Q: The target is GrpE from Streptomyces, possibly just one domain of it: MQRDRLAIREIAVANVLSGLLPVLDAIDRAREHGEVTGGLKAVADVLENHLAGLGLETVGMPGEPFDPTRHEAVTHELSDTVQQPTCATVLRRGYRVGDQLLRPAQVSVAEPPDRETSQQPPSHPA
The starting design is a 63-residue minibinder: DDDDDDDDEIRKIIRYAEQLATQLLIIVDALDNSKDEDGFEKAKRIVDKLMREYSEVIEELLS
How does it sit?

A: Its two helices lie against a largely hydrophobic, helical surface. The first runs along the target's A12, V16, L20 and V23, and the second covers the target's V43, V46, L47, H50 and L54 before ending near V13. All structures and outcomes here are computed, and none has been confirmed by experiment.

Q: What does D36P do, in the binder's loop?

A: It is predicted to be very damaging. D36 has no steady contact with the target, yet the mutant cannot be placed with confidence. Proline may restrict the turn that aligns the helices.

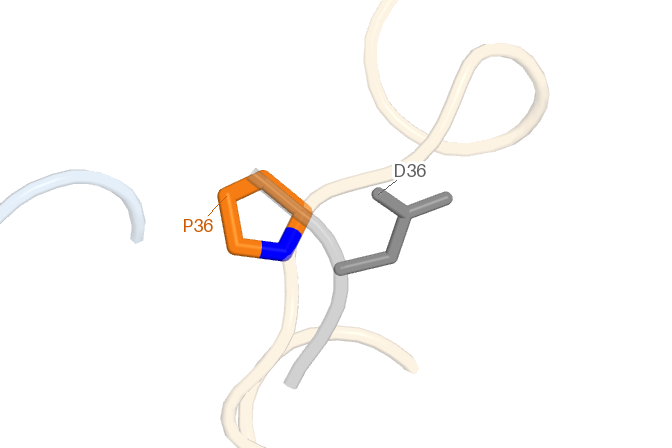
D36P laid onto the parent's pose with no target residue close enough to draw, in a scheme where old side chains are gray, new ones orange and target residues blue. Dashes in these pictures mark polar contacts in a single prediction; the description keeps to bonds found in a majority of the models.

Q: And F40S, early in the second helix?

A: This mutant is predicted to bind better and becomes the parent. Serine rests on the target's G39 just as phenylalanine does, so the ring seems unnecessary. Nearby, the binder's D32 now meets the target's L40 and no longer sits by the like-charged E35, which may account for the gain.

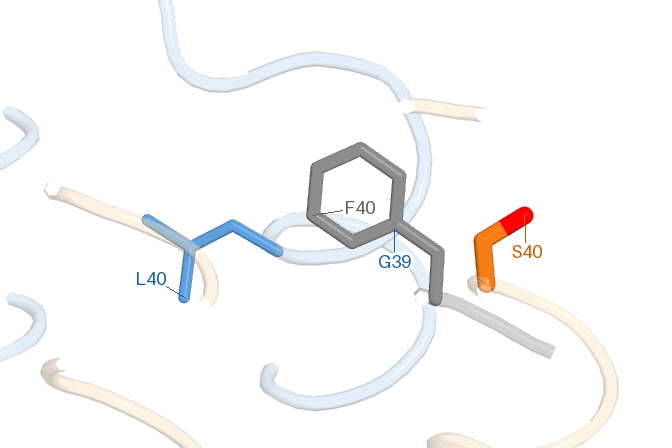
F40S with the target's G39 and L40.

Q: What about A17G, in the first helix?

A: The change is predicted to be advantageous and is carried forward. Alanine lies against the target's V16, whereas glycine only grazes the target's L20. The binder's I10, I13 and L20 gain contacts with the target's A12, V16 and L20 respectively, while the second helix loses some. Removing the methyl group perhaps lets the first helix settle closer.

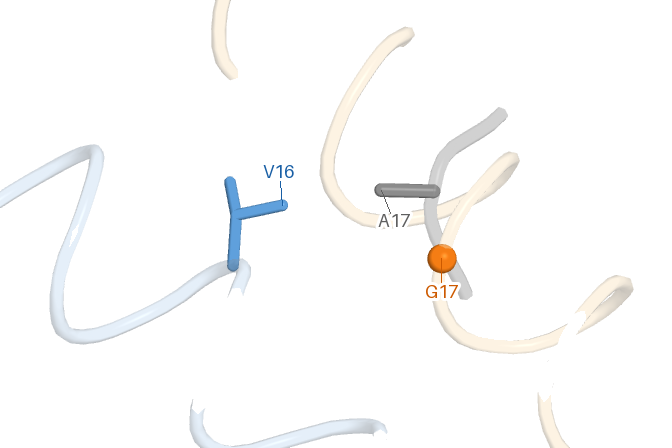
A17G with the target's V16.

Q: Does D3E, near the N-terminus, matter?

A: It is predicted to be tolerated, with no clear gain, so the parent stays. Neither acidic side chain makes lasting contact with the target.

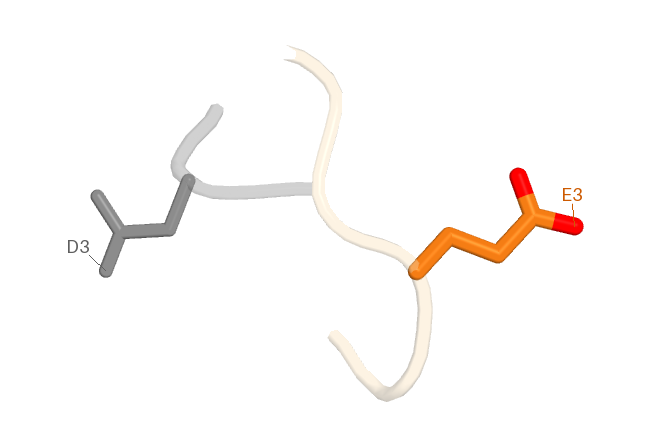
D3E with the parent laid onto the mutant's pose and no target residue close enough to draw.

Q: How does Y54V fare, in the second helix?

A: It is predicted to bind much worse and is dropped. The binder's Y54 hydrogen-bonds to the backbone of the target's V16 and nestles among V16, L17, L20 and L54. Valine only brushes the target's V16 and L54, and is probably too short to fill this site.

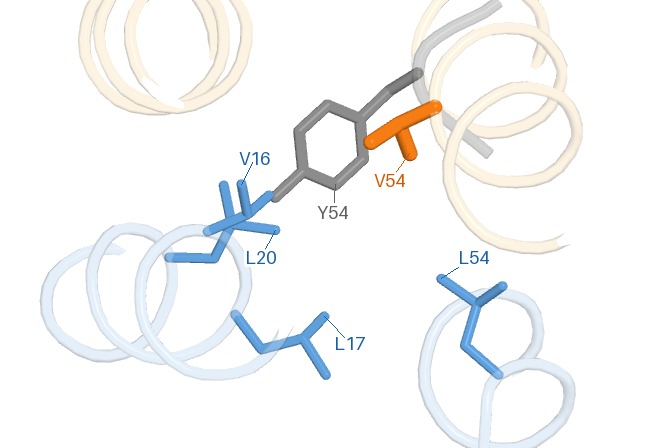
Y54V with the target's V16, L17, L20 and L54.

Q: And Y54M together with L62S?

A: The pair is predicted to bind worse, so neither is kept. Methionine retains packing on the target's V16 but loses tyrosine's other contacts, including the hydrogen bond. At binder position 62, leucine's contact with the target's V13 gives way to serine against R9. Reduced hydrophobic packing at either position could be responsible.

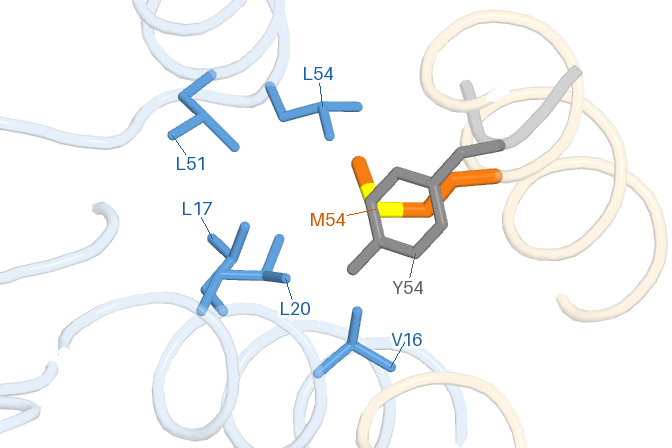
Y54M with the target's V16, L17, L20, L51 and L54.

Q: What happens with I14W, in the first helix?

A: The mutant is predicted to bind far worse, and the parent stands. Isoleucine sits on the target's V16, while tryptophan lies against the polar N15 instead. The large ring may not fit where the aliphatic side chain does.

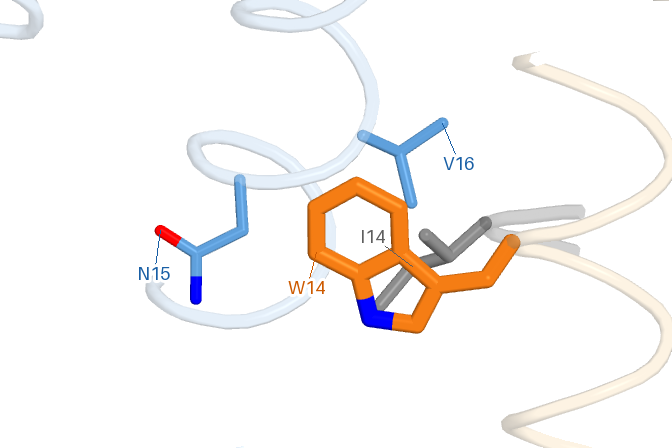
I14W with the target's N15 and V16.

Q: What of M51F, in the second helix?

A: It is predicted to be highly damaging and is discarded. Methionine fits against the target's L47, H50 and L51, but phenylalanine leaves the model without a reliable binding position. A flexible chain can probably follow this surface where a rigid ring cannot.

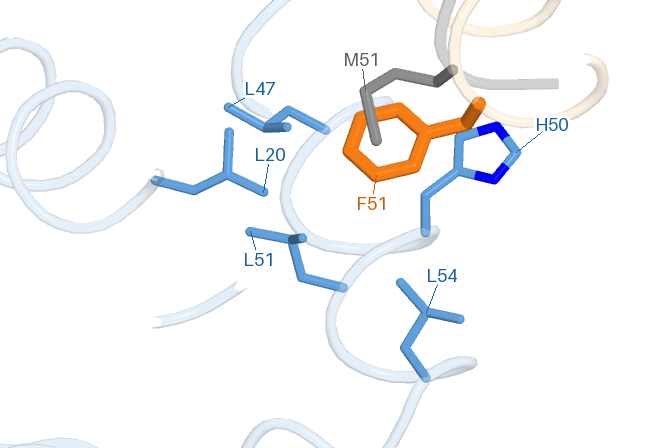
M51F with the target's L20, L47, H50, L51 and L54.

Q: How about I14T with L31A?

A: This combination is predicted to bind much worse and is not kept. Threonine leaves the target's V16 and hydrogen-bonds to N15, while alanine keeps leucine's contact with the target's L40 but loses V43. The binder shifts, bringing its D32 near the target's E35 again. The new hydrogen bond apparently cannot offset the lost packing, though the two changes cannot be separated.

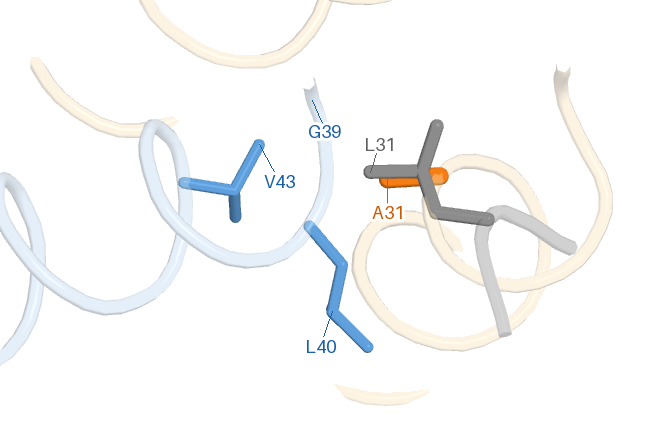
L31A with the target's G39, L40 and V43.

Q: And L62Y, near the C-terminus?

A: It is predicted to be strongly damaging, so leucine stays. Tyrosine lies on the target's L6 and R9 instead of V13. The binder's S63 also loses its backbone hydrogen bond to the target's R9, and its Y54 loses the target's L17. The ring may draw this end of the helix out of place.

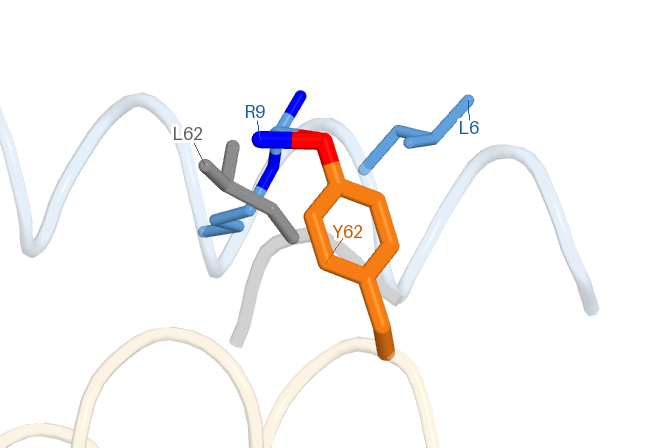
L62Y with the target's L6 and R9, the parent laid onto the mutant's pose.

Q: What do K44R and L61F do together?

A: They are predicted to be tolerated, with about the same binding, and the parent is retained. Arginine keeps lysine's contact with the target's V46 and adds A42. Phenylalanine keeps leucine's contact with the target's V13 and adds A12 and R9, with a backbone hydrogen bond to the latter. The binder's E9 gains a salt bridge to that arginine, but its S63 loses the hydrogen bond there. Extra contacts need not improve a prediction.

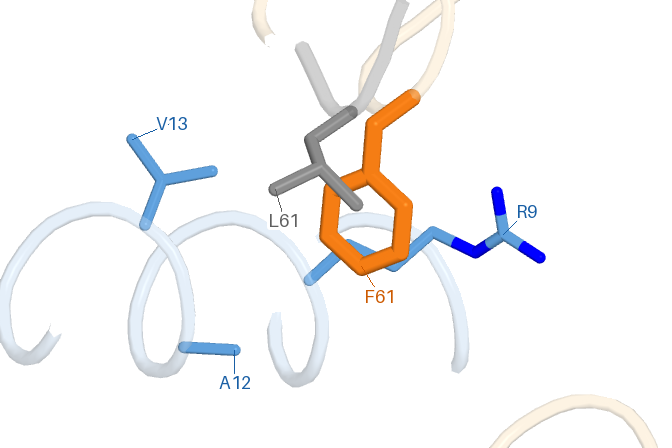
L61F with the target's R9, A12 and V13.

Q: And Y54K with L61Y?

A: This mutant is predicted to bind far worse and is set aside. The parent's Y54 sits among the target's V16, L17, L20 and L54, and its L61 on V13, but the mutant has no dependable placement. A charge in that hydrophobic site is a plausible cause, although L61Y could contribute.

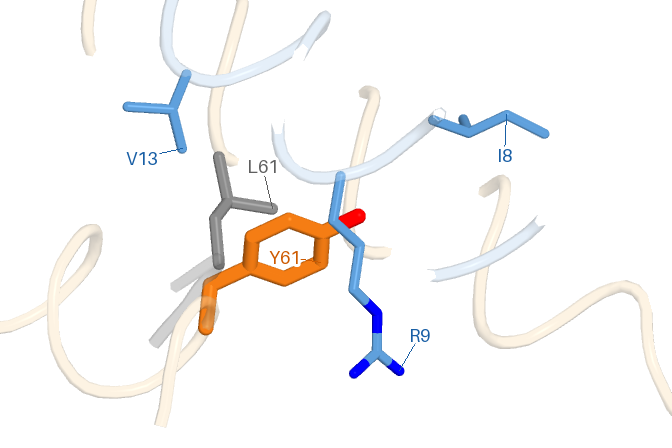
L61Y with the target's I8, R9 and V13.

Q: What does I10P do, early in the first helix?

A: It is predicted to be very damaging and is dropped. Isoleucine rests on the target's A12, whereas proline makes no stable contact. Lacking a backbone NH, proline may also disturb the helix.

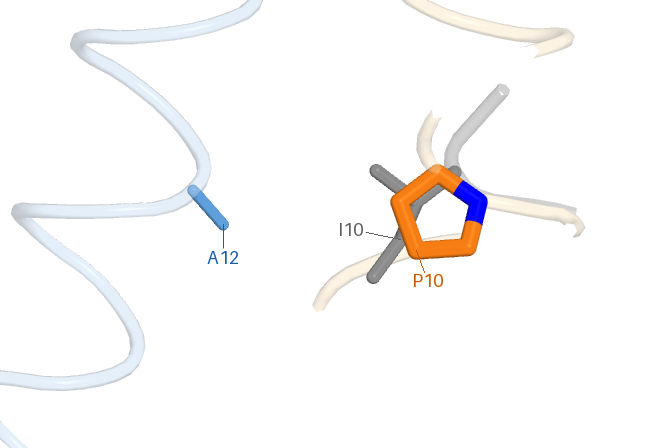
I10P with the target's A12.

Q: How do L24A and E59A fare as a pair?

A: They are predicted to bind much worse, leaving the parent in place. The binder's L24 lies on the target's V23, while its E59 only skims the target's L54. With both shortened, the model finds no convincing arrangement. Losing leucine's hydrophobic bulk seems the likelier cause, but neither change is tested alone.

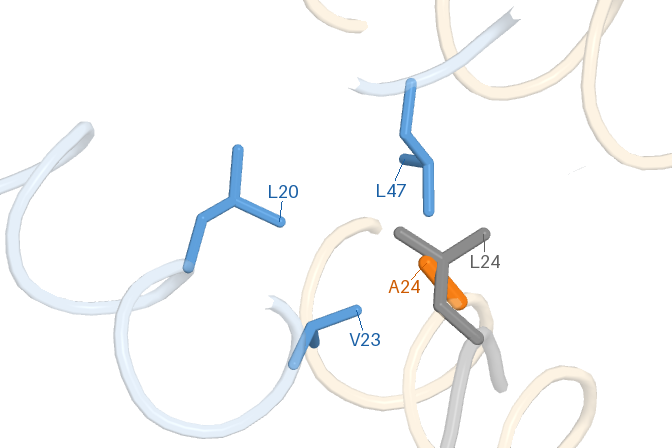
L24A with the target's L20, V23 and L47.

Q: What about L25I, in the first helix?

A: It is predicted to be tolerated without clear benefit, so it is not adopted. Isoleucine preserves the contact with the target's V23 and adds P22. Either hydrophobic shape seems to suit this spot.

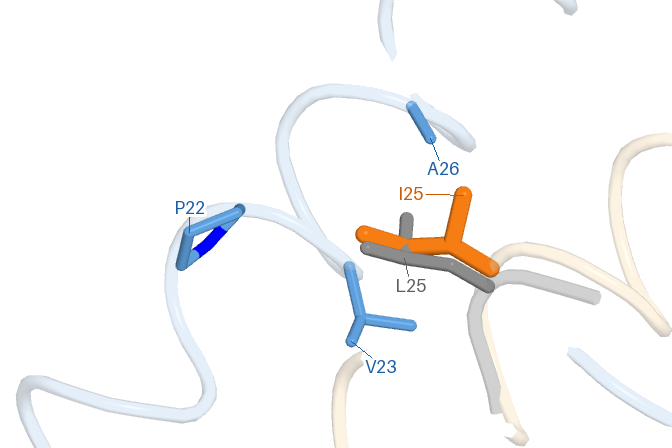
L25I with the target's P22, V23 and A26.

Q: And D32I with I58V?

A: This mutant is predicted to bind better and becomes the parent. At binder position 32, aspartate against the target's L40 becomes isoleucine against A30. At position 58, valine keeps the target's L54 but gives up V13 and V16. Removing an acid near a hydrophobic patch and the target's E35 could explain the gain, but neither change can be credited alone.

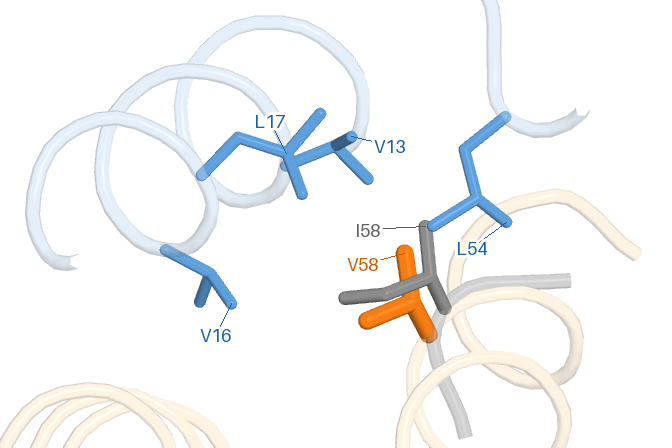
I58V with the target's V13, V16, L17 and L54.

Q: What happens with V28N and Y54F?

A: The pair is predicted to be severely damaging and is not kept. Valine packs against the target's I27 and L40, whereas the polar asparagine only grazes them and A26. Phenylalanine keeps tyrosine's packing but has no hydroxyl for bonding to the backbone of the target's V16. Either loss may matter, and new salt bridges from the binder's D6 and E9 to the target's R9 do not compensate.

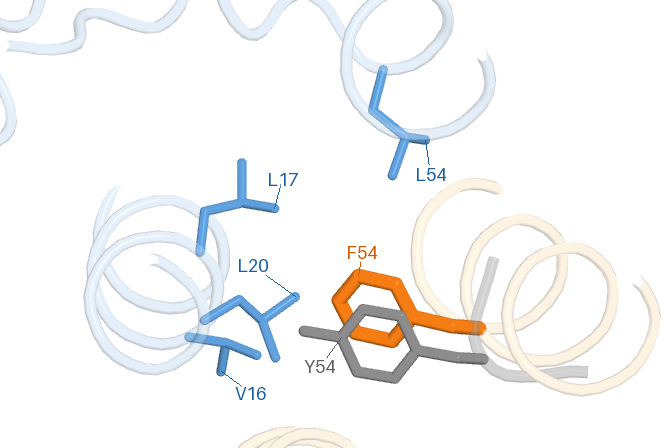
Y54F with the target's V16, L17, L20 and L54.

Q: Which design is best overall?

A: The one carrying F40S, A17G, D32I and I58V, which has a confidently modelled interface and is predicted to bind far better than the start: DDDDDDDDEIRKIIRYGEQLATQLLIIVDALINSKDEDGSEKAKRIVDKLMREYSEVVEELLS

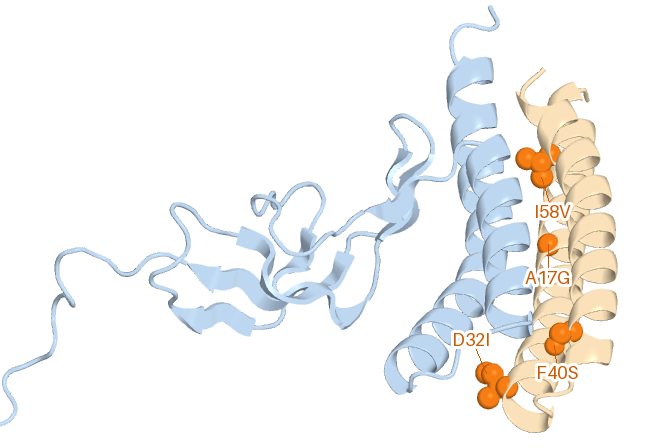
The final complex, with the target pale blue, the binder pale orange and the side chains that differ from the start as orange spheres.

Q: What does this target want from a binder?

A: The predictions favor two helices presenting well-fitted hydrophobic side chains. Tyrosine at binder position 54 fills the site formed by the target's V16, L17, L20 and L54 and adds a hydrogen bond. Every mutant replacing it is predicted to bind worse, though only valine is tested alone. The binder's flexible M51 suits the target's L47, H50 and L51, and its aliphatic I10, I14 and L62 suit the target's A12, V16 and V13. Paired changes suggest keeping the binder's L24, V28 and L31 for the target's V23, I27, L40 and V43.

Small residues are favored at binder positions 17 and 40, as is I32 in combination with V58. The predictions argue against aromatic rings at 14, 51 and 62, proline at 10 or 36, and giving up hydrophobic packing for polar contacts at the edge.